The starting design was an antibody Fv directed at a bacterial hydrogenase maturation protease.

Target sequence: MRVEIKVTEQGYLHLSADIARRYFPEDVLVVLNKTPELWLLPLRGASAGGLLLKQRNLKGDRSVLIWEHLPDKTAAGNYPAFWDETRGALRIALQGASRE

Starting design: VH: QVQLVESGGGVVRPGRSLRLSCAASGFTFSRYEMNWVRQAPGKGLEWVAYIDYDSNTKYYRDSVKGRFTISRDDSKNTLYLQMNSLRTEDTAVYYCARNAGDDDDDYSDDAYFEVWGLGTTVTVSS VL: DIVMTQSPLSLSVTPGEPASISCRSSQSGRGGSSNSWVDWYLQKPGHSPQLLIYLVDDRASGVPDRFSGSGSGTEYTLKISRVEAEDVGVYYCMQVFGDHITFGQGTKLEIK

The predicted pose of the binder on its target:
């Protein structure tokens, strides 16, 4: 499944409700730096020590602060991403930014 | 200037209906999610209902579900609340509220209420 | 069902002194923390509510920097570093959880 993922100027990553429910149902994830990609892996269990997805709105859209994982000078914008079933990760291509 | 003005409140007996309107101006109404929030006399704020920008998603507090219907008419820049089977506990000032957002392509769909109306009073008593 | 509990429910503050209002969510997210944002509103006497703080700690346009928000998990705090007469009113916290929005019961702030 291929999607676009927004990164804000403050370093928040936005996930649509559909993506969050489908791939991150416990609202916890870890970010792995796999340059030139970032990988988001869902965590299971309430106290896994990952990052928490925060609900943004009644539609169920989520956000998470990932600025510490972003390469220097990463621009705000939309980035292509896809779900890798084999790796169990949402893979975000930081070199593929688009302006929308 | 951005403004929301409610109307349609009044005094009615239990079991009757009222329709509230909220006239919007100063922003592109069709790009915003909208809510109704009420406040009973001497009480706190209570969320009532939500509608998304294209009317595909509506949510209600449990106590009004099945009795109240939120709707919008983007051609008239107007939000509505149809209130049926009114009860005395529905007595309140009703506010419409606009979610945060942006008129251009940089948007925020966050749930907080950036703009509030003036309120219209609904009194349900026998 | 989520309940937002504010404390105190009322406070009197001498002008120039600090004030602090807390908001506790009955619902914790997975791992014992809240899964959503907390916002704060002020309702001045005779007026509609107005946005004060959004996304825990961001000030709305025109809100003085003596107002600040903080918190995480189930506990959130609104602070006023130096209370002024214009700060009188009722303060509400708000949270989205699931398909519902919940306000705290309100904290009335008065000047002494």
């Amino acid at each position: 499944m291929r999607v676009e993922i927004k990164v804000t100027e403050q370093g928040y990553l936005h996930l649509s409700a559909d993506i969050a429910r489908r791939y991150f149902p416990e609202d916890v994830l870890v970010v792995l730096n796999k340059t030139p990609e970032l990988w988001l892996l869902p965590l299971r269990g309430a106290s896994a020590g990952g990052l928490l997805l925060k609900q943004r709105n009644l539609k169920g859209d989520r956000s998470v602060l990932i600025w510490e994982h972003l390469p220097d000078k990463t621009a705000a914008g939309n980035y292509p991403a896809f779900w890798d079933e084999t790796r169990g990760a949402l893979r975000i291509a930081l070199q593929g930014a688009s302006r929308e | 200037q951005v403004q929301l003005v409610e109307s349609g409140g009044g005094v009615v007996r239990p079991g009757r209906s009222l329709r509230l309107s909220c006239a919007a101006s100063g922003f592109t109404f069709s790009r915003y999610e909208m809510n109704w929030v009420r406040q009973a006399p001497g009480k706190g704020l209570e969320w009532v209902a939500y509608i998304d920008y294209d009317s595909n998603t509506k949510y209600y507090r449990d106590s009004v579900k099945g009795r109240f219907t939120i709707s919008r008419d983007d051609s008239k820049n107007t939000l509505y609340l149809q209130m049926n089977s009114l009860r005395t506990e529905d007595t309140a000032v009703y506010y419409c509220a606009r979610n945060a957002g942006d008129d251009d392509d940089d948007y925020s769909d966050d749930a907080y209420f950036e703009v509030w109306g003036l309120g219209t009073t609904v009194t349900v008593s026998s | 069902d989520i309940v937002m509990t504010q404390s105190p429910l009322s406070l009197s503050v001498t002008p120039g002194e600090p004030a602090s209002i807390s908001c506790r969510s009955s619902q914790s997210g997975r791992g014992g923390s809240s899964n959503s944002w907390v916002d704060w509103y002020l309702q001045k006497p005779g007026h509609s509510p107005q946005l004060l703080i959004y996304l825990v700690d961001d000030r709305a346009s025109g809100v003085p920097d003596r107002f600040s928000g903080s918190g995480s998990g189930t506990e959130y705090t609104l602070k006023i570093s130096r209370v002024e007469a214009e700060d009188v009113g009722v303060y509400y916290c708000m949270q989205v959880f699931g398909d519902h929005i919940t306000f705290g019961q309100g904290t009335k702030l008065e000047i002494k």

Residues are numbered sequentially along each chain, not by an antibody scheme. All structures and binding effects here came from computation, and only experiments could confirm them.

The Fv sat mainly on the target loop from Lys54 to Lys59. Heavy-chain Tyr50 and Tyr59 joined light-chain Val96 and Ile101 around target Leu58. Heavy-chain Glu33 and Asp109 formed salt bridges with target Lys59, as heavy-chain Asp110 did with target Arg56. Light-chain Trp37 lay against target Tyr12, Lys54 and Arg56.

## Round 1: heavy-chain 35 and 50

The first swaps were heavy-chain asparagine 35 to tyrosine and tyrosine 50 to glutamate. The asparagine had grazed target Leu58, while Tyr50 had rested against it. The pair was predicted to weaken binding severely and was dropped. No reliable pose emerged, perhaps because of added bulk and charge beside a hydrophobic leucine.

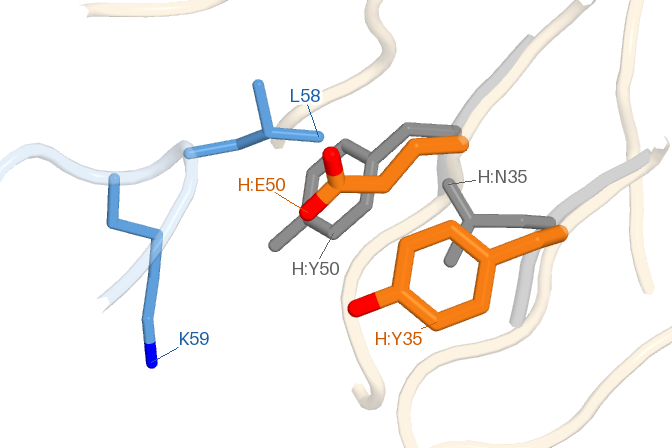
Heavy-chain Tyr35 and Glu50 are overlaid on the earlier pose near target Leu58 and Lys59, with old side chains gray, new ones orange and target residues blue. These views use one predicted model apiece and draw its polar contacts as dashes; the text follows the consensus of the predictions, so the two can differ.

## Round 2: heavy-chain 109, light-chain 99

Heavy-chain aspartate 109 went to serine and light-chain aspartate 99 to asparagine. Asp109 had paired with target Lys59 and hydrogen-bonded to Asn57, but lay near negatively charged target Asp61. Asp99 had only brushed target Leu58.

The swaps were predicted to strengthen binding, and this variant became the parent sequence, the basis for further swaps. Ser109 kept the backbone hydrogen bond, and Asn99 stayed peripheral. Relief of the repulsion probably outweighed the lost salt bridge, though neither swap was tested alone.

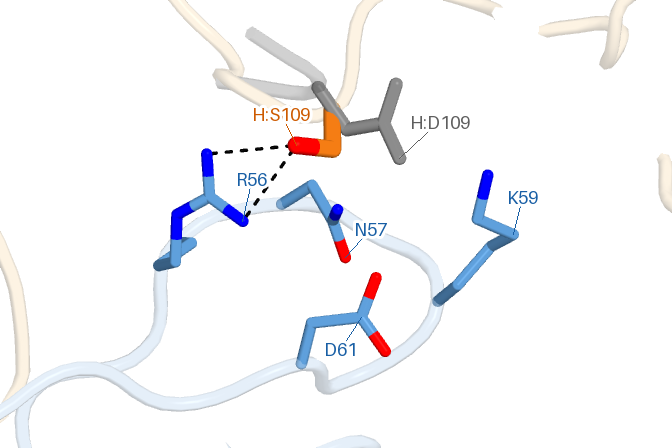
Heavy-chain aspartate 109 to serine is shown with target Arg56, Asn57, Lys59 and Asp61.

## Round 3: heavy-chain 107, light-chain 98

Next came heavy-chain tyrosine 107 to threonine and light-chain glycine 98 to arginine. The tyrosine had skimmed target Lys59, and the glycine backbone had hydrogen-bonded to target Gln55. Predicted to be harmful, the pair was discarded. Arg98 kept that bond and Thr107 grazed target Arg56, so the contacts offered no clear explanation.

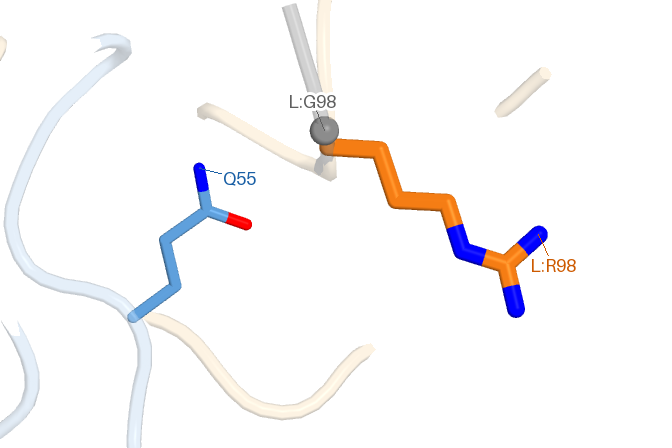
Light-chain glycine 98 to arginine appears beside target Gln55.

## Round 4: heavy-chain 50 and 108

Heavy-chain tyrosine 50, against target Leu58, changed to leucine, and serine 108, at the edge of target Lys59, to aspartate. Binding was predicted to weaken, so the parent sequence stood. Leu50 still met Leu58, while Asp108 gained salt bridges to target Lys6 and Arg56 but approached target Asp61. That repulsion, or the missing aromatic ring, may have outweighed the gains.

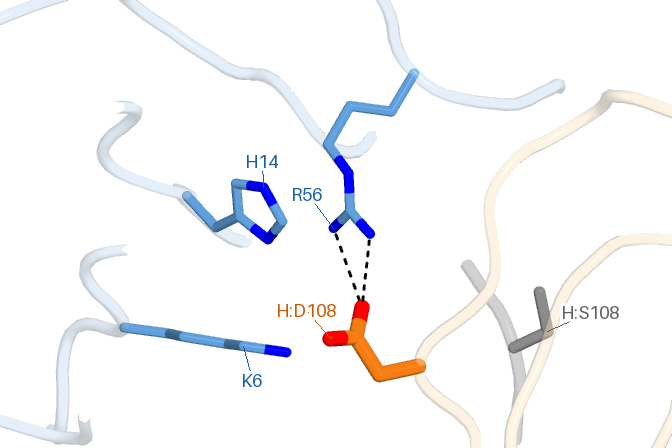
Heavy-chain serine 108 to aspartate is shown with target Lys6, His14 and Arg56, the old binder overlaid on the new pose.

## Round 5: heavy-chain 59 and 109

This round took heavy-chain tyrosine 59 to tryptophan and serine 109 to tyrosine. The old residues had contacted target Leu58 and Asn57, respectively. The combination was predicted to be very harmful and was abandoned. Without a dependable pose, crowding by the larger rings remained only a guess.

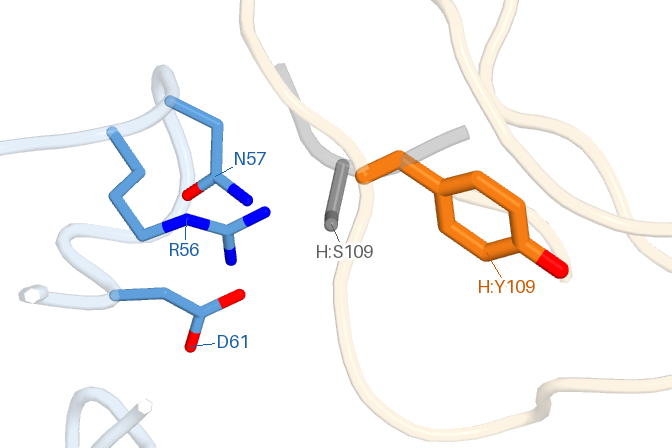
Heavy-chain serine 109 to tyrosine is drawn with target Arg56, Asn57 and Asp61.

## Round 6: heavy-chain 110, light-chain 31

Heavy-chain aspartate 110, the partner of target Arg56, went to tryptophan, and light-chain glycine 31, which had no stable contact, to valine. The swaps were predicted to be harmless but offered no clear gain and were not kept. Trp110 lay against target His14, Arg56 and Ser63, while Val31 stayed free. New contacts, including a salt bridge from heavy-chain Asp105 to target Lys6, may have offset losing the Arg56 salt bridge and the hydrogen bond from light-chain Trp37 to Ser63.

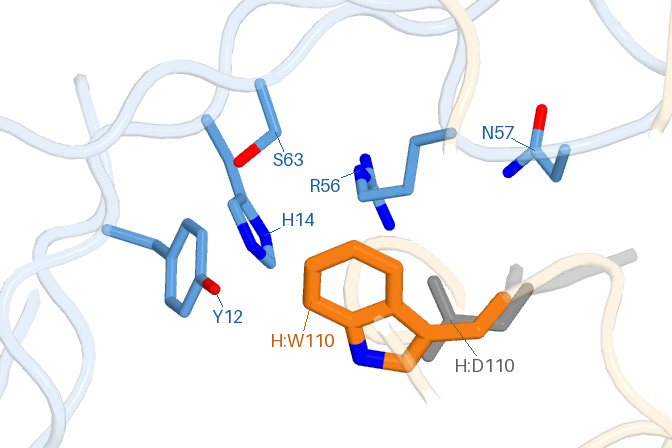
Heavy-chain aspartate 110 to tryptophan appears among target Tyr12, His14, Arg56, Asn57 and Ser63.

## Round 7: heavy-chain 50 and 59

Two heavy-chain neighbors of target Leu58 changed: tyrosine 50 to glutamate and tyrosine 59 to valine. This was predicted to weaken binding, and both tyrosines stayed. The replacements still reached Leu58 but probably covered it less well than the rings had. Light-chain Trp37 also lost its bond to target Ser63.

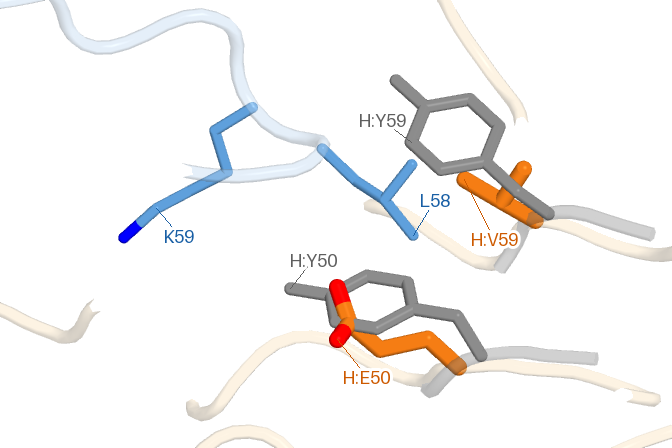
The swaps to heavy-chain Glu50 and Val59 are shown with target Leu58 and Lys59.

## Round 8: light-chain 30 and 97

Light-chain arginine 30 went to valine and phenylalanine 97 to tyrosine. In the parent sequence, the arginine had no lasting contact and the phenylalanine only brushed target Gln55. Predicted binding was essentially unchanged, and neither swap was adopted. The new residues were just as peripheral, which likely explained the tolerance.

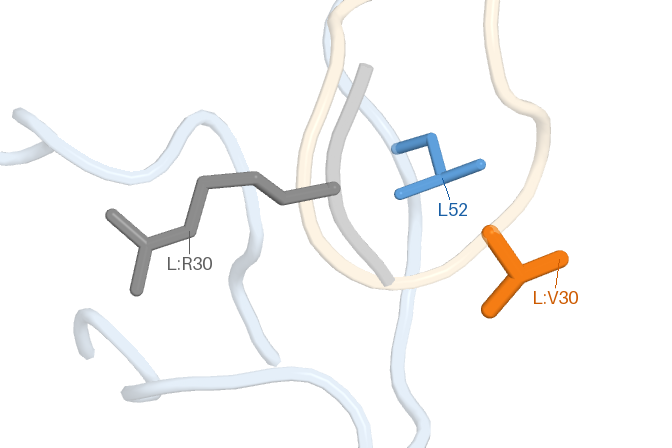
Light-chain arginine 30 to valine is drawn with target Leu52, the old binder superimposed on the new pose.

## Round 9: light-chain 37 and 97

The swaps were light-chain tryptophan 37 to isoleucine and phenylalanine 97 to leucine. Trp37 had pressed against target Tyr12 and Lys54 and hydrogen-bonded to Ser63, while Phe97 had grazed target Gln55. The pair was predicted to be harmful and was set aside. Leu97 still grazed Gln55, but Ile37 retained only Lys54. The pose moved, and light-chain Asn35 lost its backbone bond to Gln55, suggesting that the indole ring had helped seat the Fv.

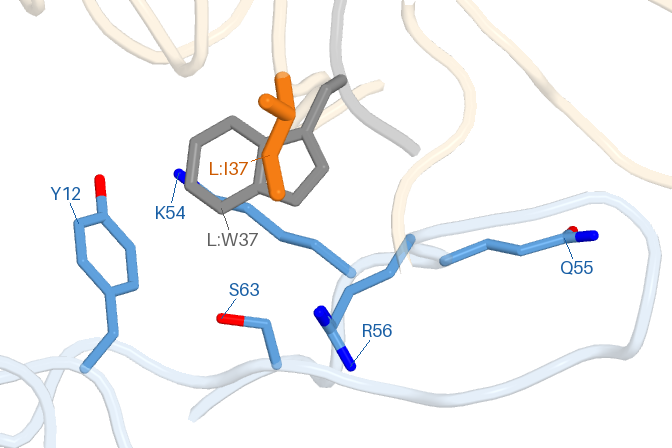
Light-chain tryptophan 37 to isoleucine appears with target Tyr12, Lys54, Gln55, Arg56 and Ser63.

## Round 10: light-chain 33 and 37

Light-chain serine 33, lightly touching target Asp27, changed to tyrosine, and tryptophan 37, on target Tyr12, Lys54 and Ser63, to glutamine. Weaker binding was predicted, leaving the parent sequence in place. In a shifted pose, Tyr33 merely skimmed the surface around target Ala46. Gln37 kept Lys54 and bonded to the target Arg56 backbone, apparently too little to replace the contacts with Tyr12 and Ser63.

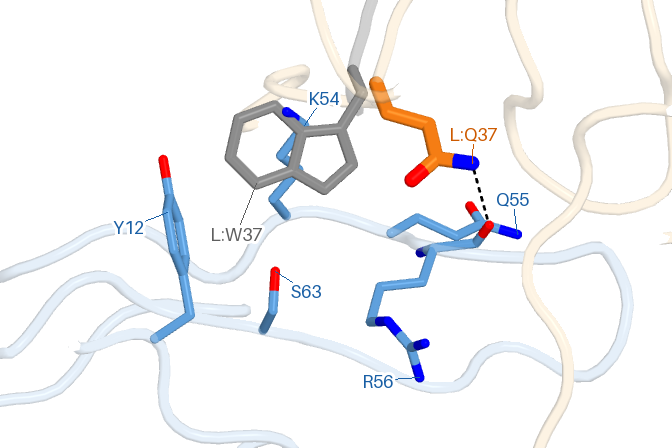
Light-chain tryptophan 37 to glutamine is shown with target Tyr12, Lys54, Gln55, Arg56 and Ser63.

## Round 11: light-chain 29 and 35

Light-chain glycine 29 went to tyrosine and asparagine 35 to valine. The glycine had made no persistent contact, and the asparagine had bonded backbone to backbone with target Gln55.

Together the swaps were predicted to be helpful, and both entered the parent sequence. Tyr29 settled against target Glu26, Val28, Ala46 and Leu52 and hydrogen-bonded to the Glu26 backbone. Val35 preserved the Gln55 bond, and light-chain Ser34 gained contacts with target Asp27 and Leu52. Covering this largely hydrophobic patch was the likeliest benefit, although either swap could have contributed.

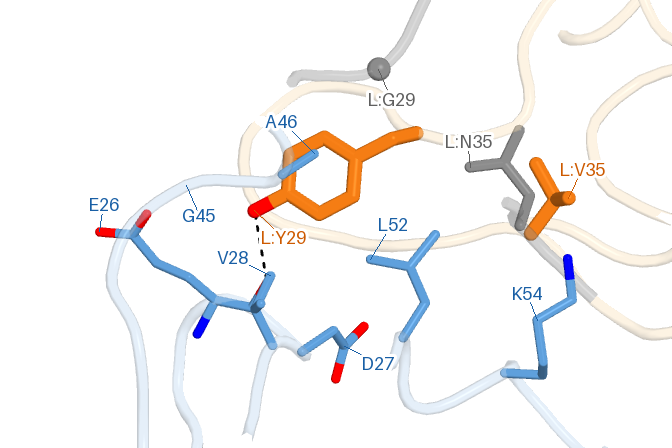
The swaps to light-chain Tyr29 and Val35 appear near target Glu26, Val28, Ala46 and Leu52, the old binder overlaid on the new pose.

## Round 12: heavy-chain 109, light-chain 32

Heavy-chain serine 109 changed to tryptophan and light-chain glycine 32 to alanine. The serine backbone had bonded to target Asn57, and the glycine had brushed target Pro25 through Asp27. These swaps were predicted to weaken binding sharply and were rejected. No trustworthy pose was found. As in round 5, a large ring at position 109 may not have fitted.

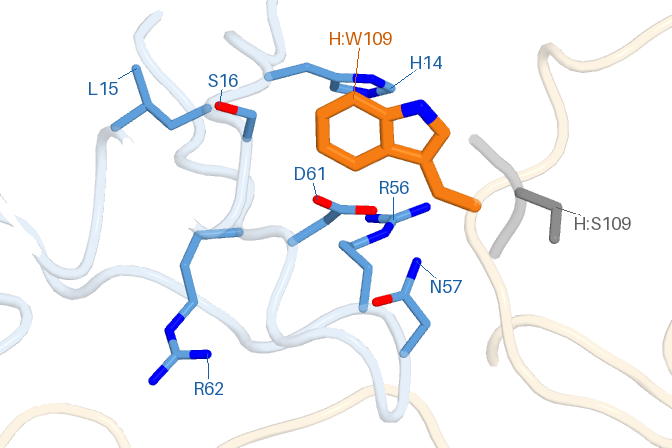
Heavy-chain serine 109 to tryptophan is drawn with target residues including His14, Arg56, Asn57 and Asp61.

## Round 13: heavy-chain 59, light-chain 98

Heavy-chain tyrosine 59, on target Leu58, went to tryptophan, and light-chain glycine 98, bonded to target Gln55, to methionine. The prediction was strongly harmful, and neither was retained. Both contacts survived, and Trp59 added a bond to the Leu58 backbone. However, light-chain Tyr29 lost target Ala46, light-chain Ser34 lost its bond to target Asp27, and heavy-chain Asp110 fitted less closely against target Arg56. The added bulk may have disturbed the wider interface.

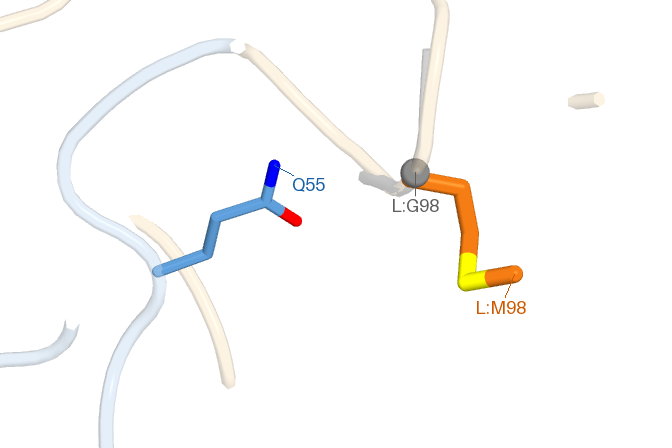
Light-chain glycine 98 to methionine is shown beside target Gln55.

## Round 14: heavy-chain 33 and 50

Heavy-chain glutamate 33 went to aspartate and tyrosine 50 to tryptophan. They had contacted target Lys59 and Leu58, respectively. The pair was predicted to strengthen binding and was carried forward. Asp33 kept the salt bridge, Trp50 spanned both target residues, and heavy-chain Ser109 gained a backbone bond to target Arg56, though heavy-chain Tyr107 lost one to Lys59. The shorter acid plausibly left room for the broader ring.

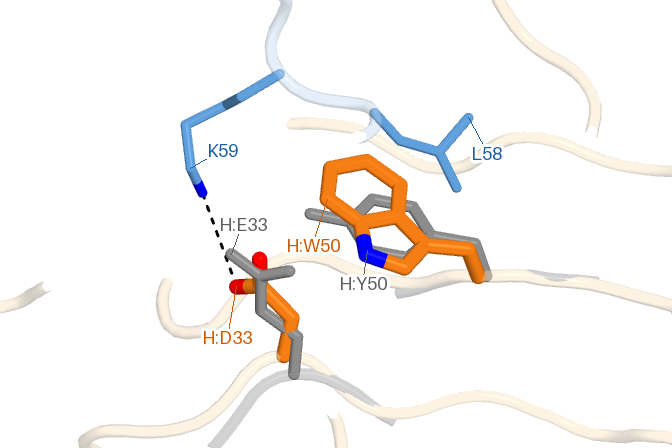
The swaps to heavy-chain Asp33 and Trp50 appear with target Leu58 and Lys59.

## Round 15: heavy-chain 110, light-chain 29

Heavy-chain aspartate 110, paired with target Arg56, changed to leucine, and light-chain tyrosine 29, on the patch around target Val28, to histidine. Binding was predicted to weaken greatly, so both were dropped. Leu110 touched Arg56 without a salt bridge. His29 kept the target Glu26 bond and Leu52 contact but no longer covered Val28 or Ala46. Both losses may have mattered, with leucine lacking the extra contacts tryptophan had made in round 6.

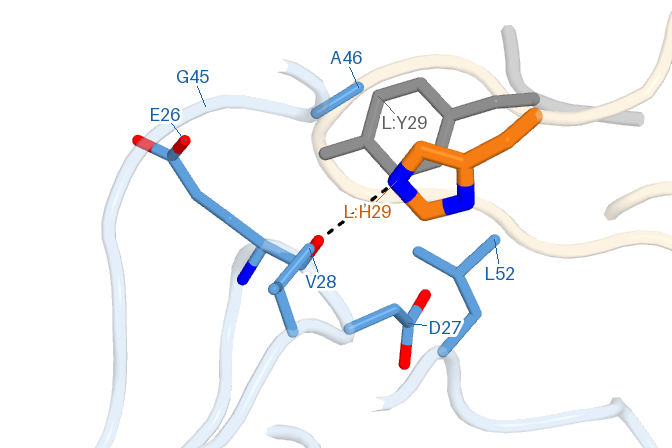
Light-chain tyrosine 29 to histidine is drawn with target residues including Glu26, Val28, Ala46 and Leu52.

## Round 16: light-chain 32 and 33

Light-chain glycine 32 went to asparagine and serine 33 to aspartate. Both had made only glancing contacts, including with target Asp27. The swaps were predicted to be harmful and were not kept. Asn32 remained marginal and Asp33 had no stable contact, while light-chain Tyr29 lost target Glu26 and Val28. Reduced flexibility, or negative charge near the target's acids, may have displaced the loop.

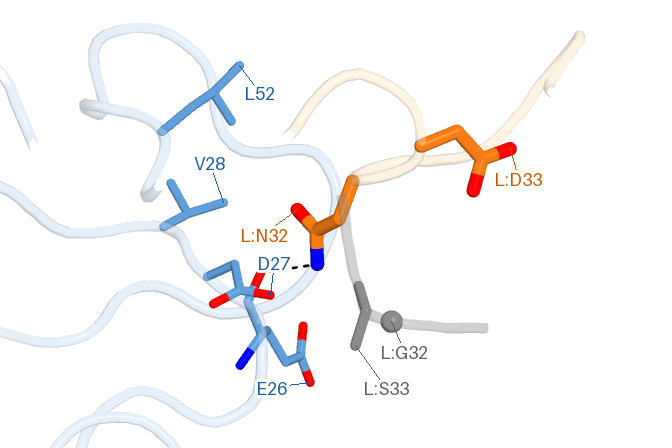
The swaps to light-chain Asn32 and Asp33 appear with target Glu26, Asp27, Val28 and Leu52, the old binder overlaid on the new pose.

## What the predictions favored

The best design came from round 14 and was predicted to bind far better than the start, with a confidently modelled interface. It carried heavy-chain Asp33, Trp50 and Ser109 and light-chain Tyr29, Val35 and Asn99.

Final design: VH: QVQLVESGGGVVRPGRSLRLSCAASGFTFSRYDMNWVRQAPGKGLEWVAWIDYDSNTKYYRDSVKGRFTISRDDSKNTLYLQMNSLRTEDTAVYYCARNAGDDDDDYSSDAYFEVWGLGTTVTVSS VL: DIVMTQSPLSLSVTPGEPASISCRSSQSYRGGSSVSWVDWYLQKPGHSPQLLIYLVDDRASGVPDRFSGSGSGTEYTLKISRVEAEDVGVYYCMQVFGNHITFGQGTKLEIK

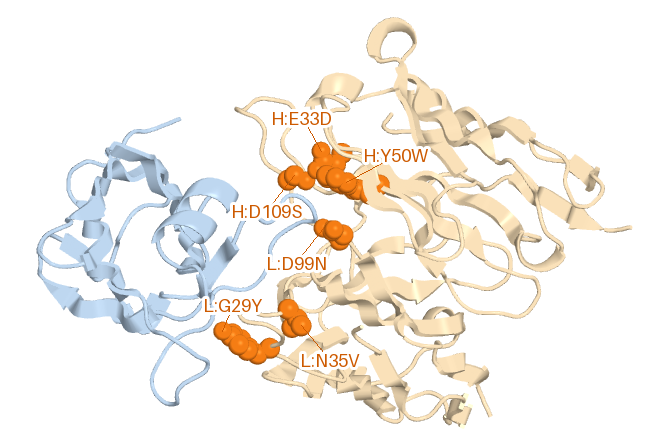
The final complex shows the target in pale blue and the binder in pale orange, with side chains changed from the start as orange spheres.

Because swaps came in pairs, preferences at single positions remained inferences. The predictions favored aromatic cover of target Leu58 by heavy-chain Trp50 and Tyr59, with acids at heavy-chain 33 and 110 facing target Lys59 and Arg56, although tryptophan was tolerated at 110. Heavy-chain 109 did best small and neutral. In the light chain, they favored Trp37 against target Tyr12 and Lys54, Tyr29 on the patch of target Val28, Ala46 and Leu52, and backbone bonds from positions 35 and 98 to target Gln55.

They disfavored acids near target Asp61, large rings at heavy-chain 109, and nonaromatic residues at heavy-chain 50 or light-chain 37. Replacing heavy-chain Tyr59 or light-chain Gly32, Ser33 or Gly98 also accompanied weaker predicted binding every time it was tried.